The target is a bacterial toxin of the RelE/StbE addiction module family.

Target sequence: MNVFWTPTALDDLERIIDYIAERNLVAAIELHDLIQEKTDLLSHSSLMGRSGLVKGTRELVVHPYYVVVYDVANTVRVLRILHTSQQWSH

Starting binder: MFHKILIMLKVFLKELKKRKKAVERNEAGLADTAYTLAVVRDTLDRSLAEFKRRHPEMKAEYAKLKRVAKKIRKVADQIQGLVDEKSQ

A model of the two together, with the target as the first chain:
Amino acid sequence: MNVFWTPTALDDLERIIDYIAERNLVAAIELHDLIQEKTDLLSHSSLMGRSGLVKGTRELVVHPYYVVVYDVANTVRVLRILHTSQQWSH
Amino acid sequence: MFHKILIMLKVFLKELKKRKKAVERNEAGLADTAYTLAVVRDTLDRSLAEFKRRHPEMKAEYAKLKRVAKKIRKVADQIQGLVDEKSQ
């Protein structure tokens, strides 16, 4: 099953990686690698995340501070990457 | 894969340019800088190799990644020279 990233999810990734990199570039690399690794797993295990706050979505905790919001249809669509203290709604 | 790699490479270029200025101004740790450069170089090598392996048909995208990586390596080389000079 393919994993597709929406433009919004790519913007979220860029914003988060920029923020971390300003403080610690190595930590940003590690987070980027971790997010890629965890989201690649969705290609084989699309239901490994929990049911999301928003109906029809799922949430995969990829880091203590970051959650990937996705849905599953013909493909896995990564919709957002949010800080765990954020409230996500459509 | 292309867009996620490009995001990281753009961040590398931006942050290494900032690091170069900090090293020039004696505002950055030299050992930490050398370690950071090593991690950046390893990440570039692995990312480009993986992209080429997985997407050999995406030649224009690979060429763009290589061009950005060359810019990053140039800045990394400049910083390494400063670190070596200041560690003498």

All structures and binding effects here are computed rather than measured, and may be mistaken.

The first variant is Ile7→Arg, in the binder's first helix, where the isoleucine rests against target Leu10 and Glu14. The prediction for this variant is that it binds worse than the parent sequence, here the starting binder. The arginine keeps both contacts, hydrogen-bonds to the backbone of target Leu10 and forms salt bridges with target Asp11 and Glu14. However, binder Met8 loses its packing against target Ile17 and Ile29, which suggests that the new polar contacts do not repay the loss of hydrophobic contact next door.

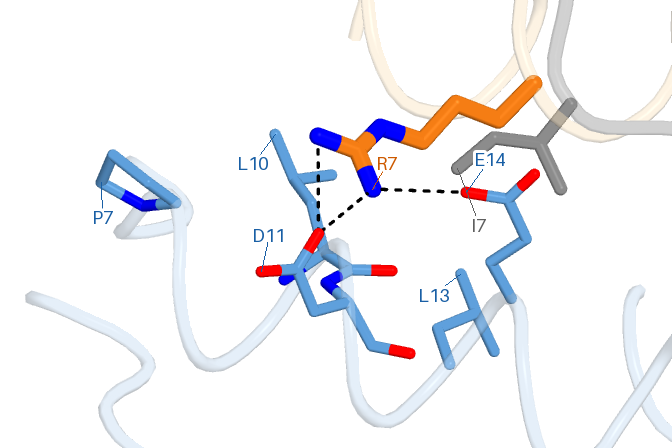
Ile7→Arg beside target Leu10, Asp11 and Glu14, with the old side chain in gray, the new one in orange and target residues in blue. Only one of the repeated predictions is pictured each time, with dashes for its possible hydrogen bonds; a bond that most other predictions lack is treated as absent in the text.

Ile7→Tyr puts an aromatic ring in the same spot over target Leu10 and Glu14. If this edit is made, binding is likely to be far poorer. The binder can no longer be placed reliably on the target, so there are no new contacts to interpret. The ring may be too large and rigid for the space.

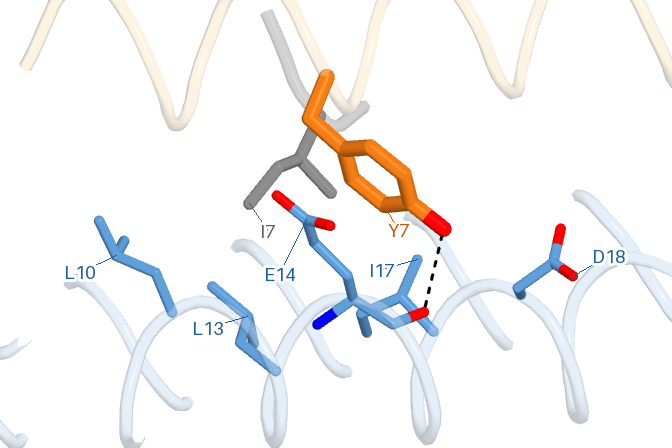
Ile7→Tyr with target Leu10, Leu13, Glu14, Ile17 and Asp18.

In the binder's second helix, Tyr35→Ile replaces a ring that lies against target Val26. With this edit, the binder likely ranks below the parent sequence. The isoleucine finds no lasting contact with the target, and neighboring binder Thr36 comes away from target Leu25. A shorter, β-branched side chain may support this edge of the interface less well than a ring does.

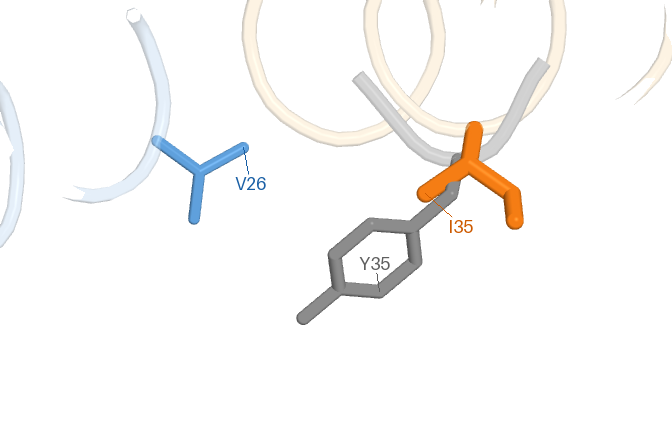
Tyr35→Ile next to target Val26.

Ile7→Gly removes the side chain that meets target Leu10 and Glu14. This variant is predicted to bind worse than the parent sequence. Glycine holds no contact of its own, and binder Met8 again loses target Ile17 and Ile29, although binder Lys14 gains a salt bridge to target Asp18 and binder Val39 reaches target Ile29. The lost packing and glycine's poor helix propensity probably both matter. Taken together, the arginine, tyrosine and glycine results point to a medium-sized aliphatic residue here.

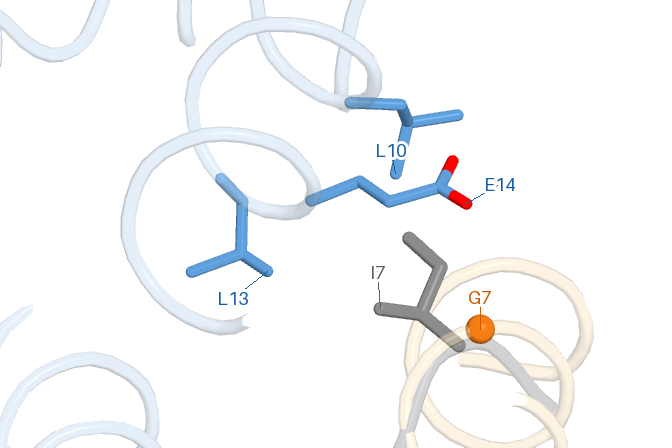
Ile7→Gly facing target Leu10, Leu13 and Glu14.

One turn along the first helix, Val11→Asn puts a polar amide where the valine packs against target Ile17. Binding is expected to be poorer if this edit is made. The asparagine still touches Ile17 and adds a hydrogen bond to target Asp18, which also pairs with binder Lys14. Stripping water from an amide beside a hydrophobic side chain plausibly costs more than these interactions return.

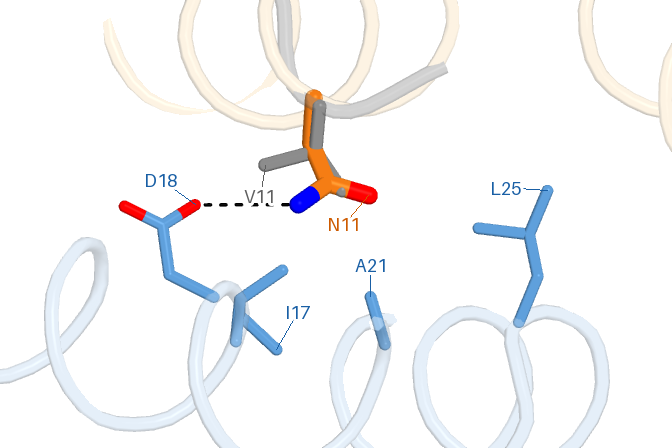
Val11→Asn among target Ile17, Asp18, Ala21 and Leu25.

Leu16→Tyr enlarges a first-helix residue that only grazes target Leu25. With tyrosine here, the binder likely ranks far below the parent sequence. No dependable bound arrangement emerges, and the leucine's marginal contact does not explain so large a drop. One possibility is that Leu16 helps hold the binder's own helices together.

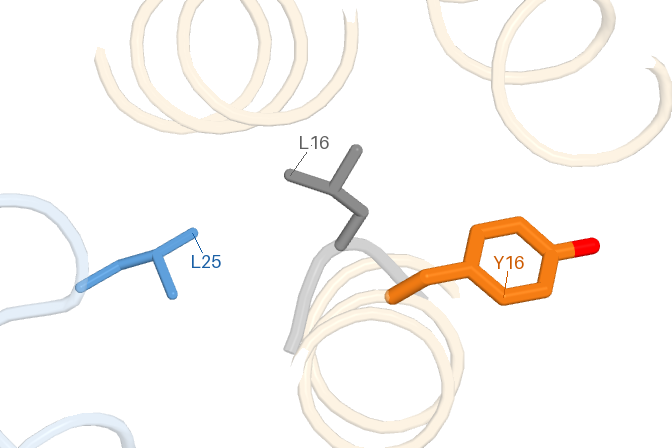
Leu16→Tyr near target Leu25.

Glu15→Ile exchanges an acidic residue lying across target Ala21 and Leu25 for a hydrophobic one. The modelled result is that this variant binds about as well as the parent sequence, and it is not carried forward. The isoleucine keeps Ala21, and binder Val11 picks up target Asp18, but both position 15 and binder Thr36 lose target Leu25. The gains and losses may cancel, and the negative charge appears dispensable.

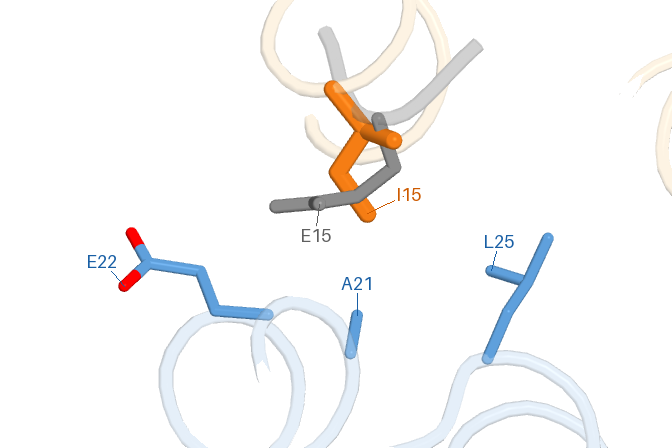
Glu15→Ile alongside target Ala21, Glu22 and Leu25.

Tyr35→Phe takes the hydroxyl off the ring that sits against target Val26. If this edit is made, binding is likely to be comparable, and the parent sequence keeps its tyrosine. The phenylalanine only brushes Val26. Set beside the isoleucine result, this suggests that the ring matters more than either the hydroxyl or a tight contact with that valine.

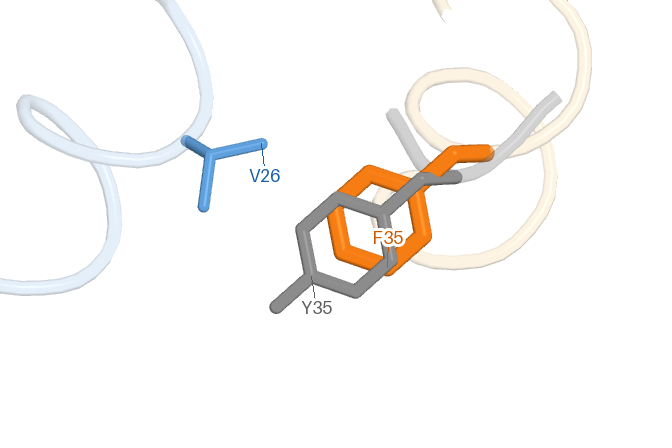
Tyr35→Phe beside target Val26.

Leu16→Asp brings a short, charged side chain to the position that just skims target Leu25. With this edit, the binder is expected to rank far below the parent sequence. As with tyrosine, the modelled complex is too uncertain to read. Since a large ring and a small acid fare alike, both the size and the hydrophobicity of leucine may be needed, perhaps for the binder's own fold.

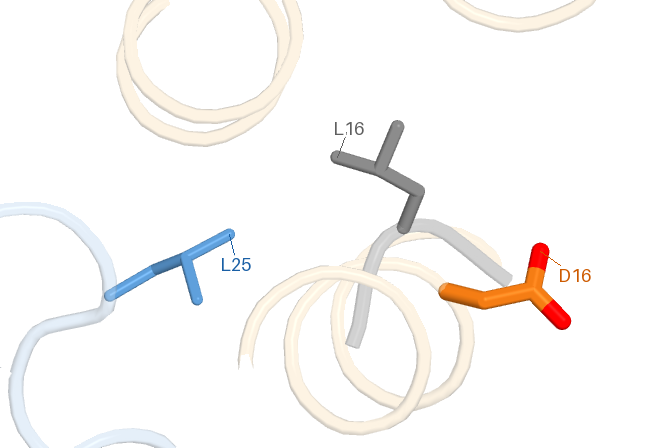
Leu16→Asp near target Leu25, with the variant laid onto the pose of the parent sequence.

Met8→Phe changes a first-helix residue that nestles among target Ile17, Ile29 and His32. The prediction here is much weaker binding. The phenylalanine retains all of those partners and adds target Ala28, so the contacts alone do not account for the result. A rigid ring may crowd a site to which a flexible aliphatic chain can adapt.

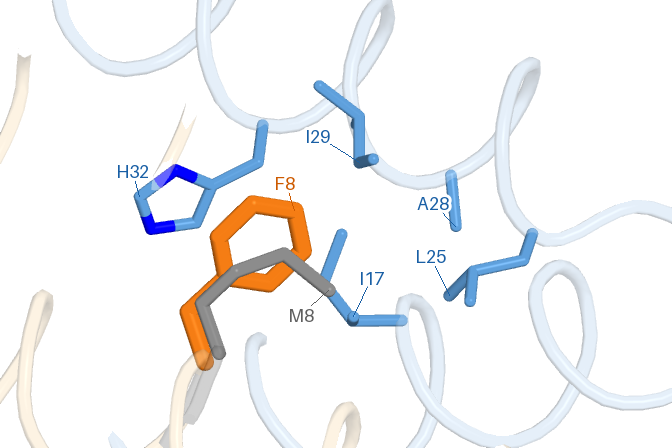
Met8→Phe surrounded by target Ile17, Ala28, Ile29 and His32.

Val11→Ile adds one carbon to the side chain that rests on target Ile17. If this edit is made, binding is likely to be better, and the variant becomes the parent sequence. The isoleucine covers both Ile17 and target Asp18. Binder Lys14 forms a salt bridge with that aspartate, while binder Glu15 sits near it despite their like charges. The same bridge appears in the lower-ranked Ile7→Gly and Val11→Asn variants, so the gain more plausibly comes from the slightly larger nonpolar surface.

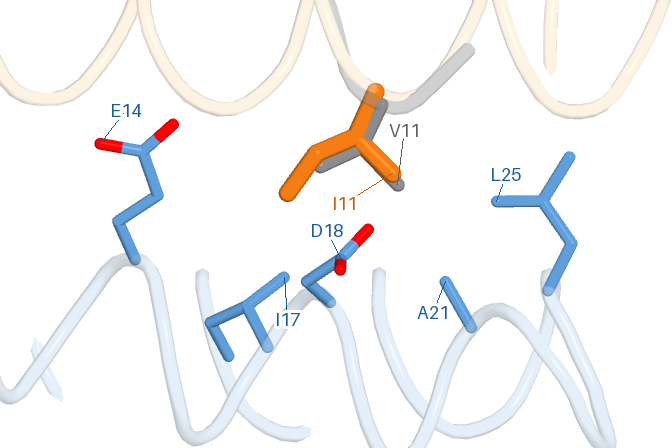
Val11→Ile with target Glu14, Ile17, Asp18, Ala21 and Leu25.

On this new parent sequence, Met8→Leu puts a shorter, branched chain where the methionine meets target Ile17, Ile29 and His32. With leucine, the binder likely ranks alongside the parent sequence, and methionine stays. Only the His32 contact remains, a loss that the outcome does not reflect. Compared with the phenylalanine result, this suggests that avoiding bulk at position 8 matters more than touching every neighbor.

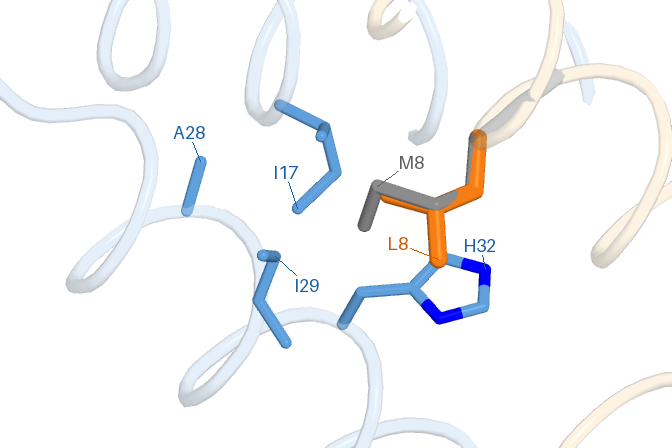
Met8→Leu among target Ile17, Ala28, Ile29 and His32.

Val40→Trp places the largest side chain at a second-helix position in faint contact with target Leu25 and Ile29. This variant is predicted to bind far worse. It has no well-defined position on the target, so the cause is uncertain. There may be too little room for an indole between the binder's helices and the target surface.

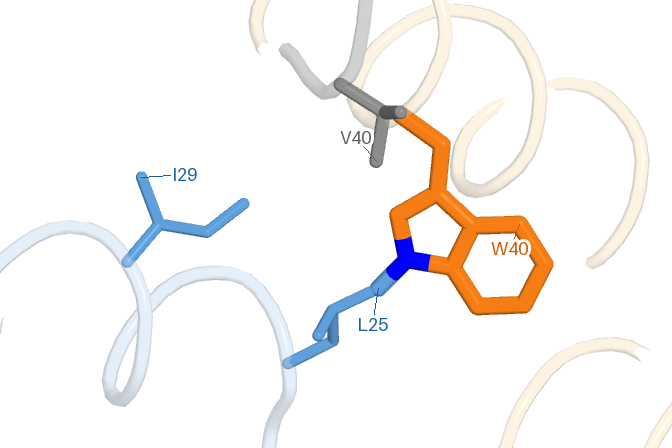
Val40→Trp facing target Leu25 and Ile29.

Lys14→Asp reverses the charge of the first-helix residue that forms a salt bridge with target Asp18. Binding is likely to be poorer once this edit is made. The new aspartate makes no consistent target contact, and the bridge is gone. The target's Asp18 presumably favors a long, positive partner over a short one that shares its charge.

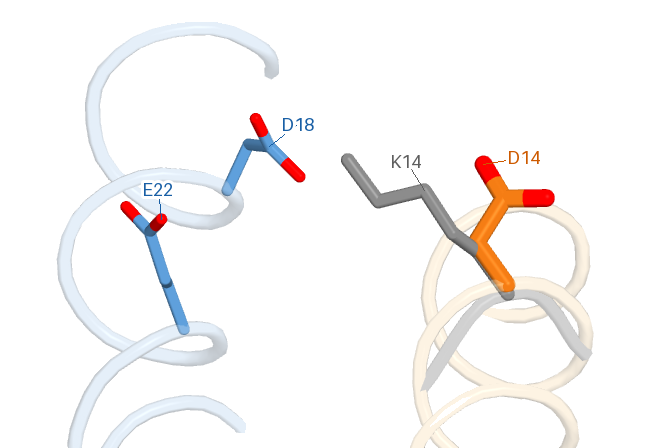
Lys14→Asp opposite target Asp18 and Glu22.

In the second helix, Thr43→Phe replaces a small polar residue that touches target Ile29. With this edit, the binder likely ranks above the parent sequence, and Phe43 is carried forward together with Ile11. The ring spans target Ile29 and His32, and binder Val40 now packs against target Leu25. Binder Lys4 gives up its backbone hydrogen bond with target His32 and its packing on target Gln36. The ring seems to fill space that threonine leaves open, enough to outweigh those losses.

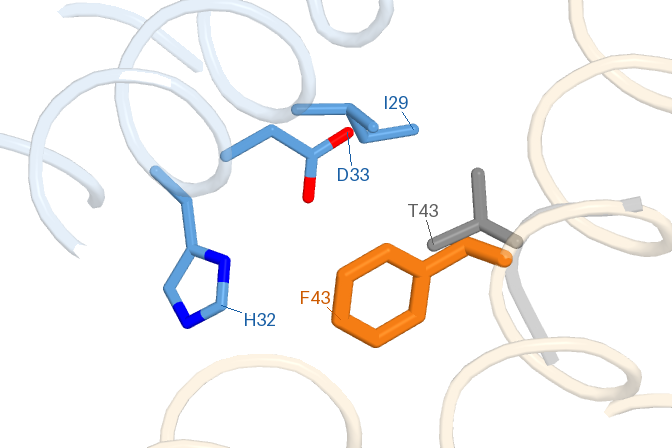
Thr43→Phe beside target Ile29, His32 and Asp33.

Ile11→Phe further enlarges the residue that covers target Ile17 and Asp18. The computed outcome is that this variant binds far worse than the parent sequence. The ring keeps both partners and extends to target Glu14, but binder Ile7 loses target Leu10, and binder Glu15 no longer lies close to target Asp18. Phenylalanine may wedge the first helix out of position. This site appears to want a nonpolar residue a little larger than valine but smaller than an aromatic one.

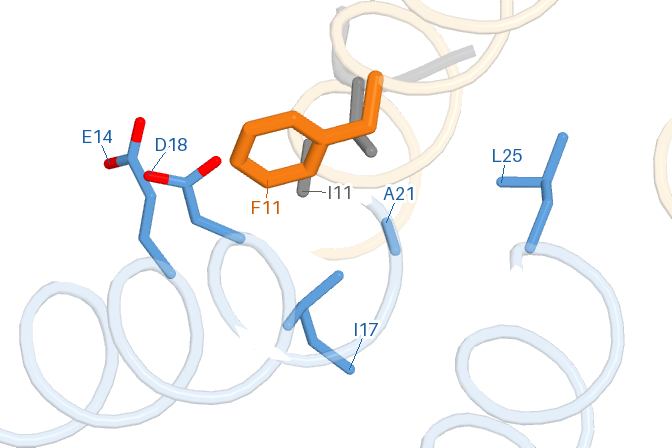
Ile11→Phe with target Glu14, Ile17, Asp18, Ala21 and Leu25.

Phe12→Ile trims a first-helix residue that lies on target Leu25 and Ile29. If this edit is made, binding is expected to improve, so Ile12 joins Ile11 and Phe43 in the parent sequence. The isoleucine touches only Ile29, and binder Val40 also loses target Leu25. In exchange, binder Met8 reaches target Ala28 and binder Lys4 regains its backbone hydrogen bond with target His32. The smaller side chain may let the first helix settle more snugly along the target.

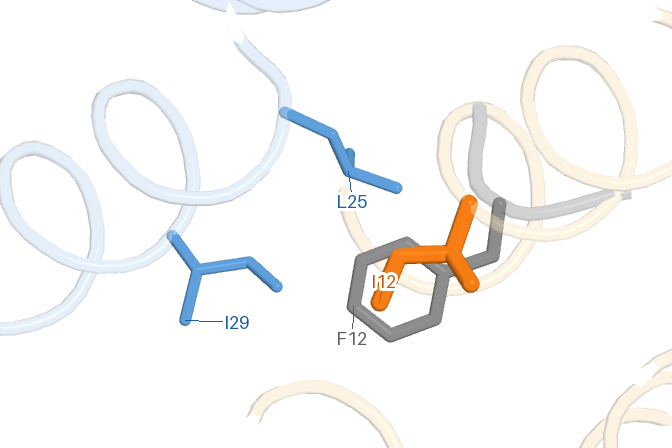
Phe12→Ile next to target Leu25 and Ile29.

Lys14→Arg keeps the positive charge that pairs with target Asp18 but spreads it over a guanidinium group. With arginine, the binder likely ranks level with the parent sequence, which retains lysine. The arginine makes the same salt bridge. Together with the aspartate result, this suggests that charge and reach count for more than the choice of basic residue.

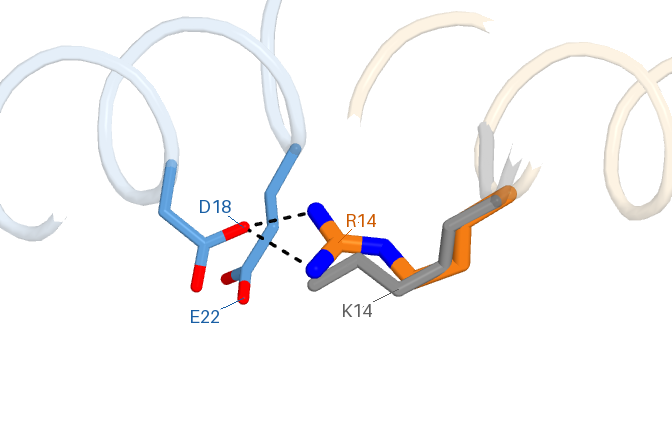
Lys14→Arg opposite target Asp18 and Glu22.

Val39→Phe adds a ring in the second helix, where the valine now touches target Val26 and Ile29. The prediction for this variant is about the same binding, and the edit is not kept. The phenylalanine holds both contacts and also reaches target Glu30. There seems to be room for a ring here, but lying against a charged side chain probably adds little hydrophobic burial.

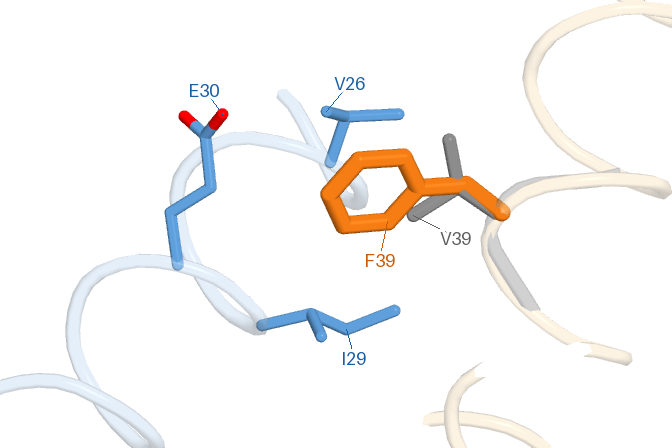
Val39→Phe alongside target Val26, Ile29 and Glu30.

The best design overall is Val11→Ile/Phe12→Ile/Thr43→Phe. It is predicted to bind far better than the starting binder, and its interface is modelled with confidence.

Final sequence: MFHKILIMLKIILKELKKRKKAVERNEAGLADTAYTLAVVRDFLDRSLAEFKRRHPEMKAEYAKLKRVAKKIRKVADQIQGLVDEKSQ

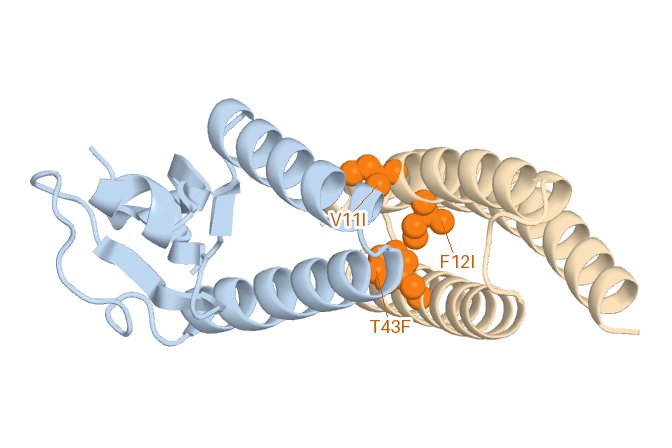
The whole final complex, with the target in pale blue, the binder in pale orange and the side chains from Val11→Ile/Phe12→Ile/Thr43→Phe as orange spheres.

The predictions favor a binder whose first helix lays medium-sized aliphatic side chains along target Leu10, Ile17, Ala28, Ile29 and His32. Binder positions 7, 8, 11 and 12 carry this part of the interface, with isoleucine preferred at 7, 11 and 12, and methionine or leucine at 8. At each of these positions, an aromatic residue ranks below an aliphatic one. The second helix is more hospitable to rings. Phenylalanine is favored at binder position 43, over target Ile29 and His32. Tyrosine or phenylalanine suits position 35, near target Val26, and position 39 accepts either valine or phenylalanine.

Around this core, the predictions favor lysine or arginine at binder position 14, opposite target Asp18, while position 15 tolerates glutamate or isoleucine. In the final model, binder His3 rests on target Leu10, and binder Lys4 packs against target Trp5 and Leu13 and hydrogen-bonds with target His32 and Gln36. Binder Thr36 touches target Leu25 and Val26, and binder Arg46 and Arg54 pair with target Asp33 and Asp40, respectively. No variant edits these supporting residues, so their contributions are untested.

The predictions weigh against arginine, tyrosine or glycine at binder position 7, phenylalanine at 8 or 11, asparagine at 11, aspartate at 14 and isoleucine at 35. They also favor keeping binder Leu16 and Val40, where the replacements tried are very costly even though both residues have little contact with the target. Added contacts alone are a poor guide on this surface, where predicted binding seems to depend more on each side chain being the size its site can hold.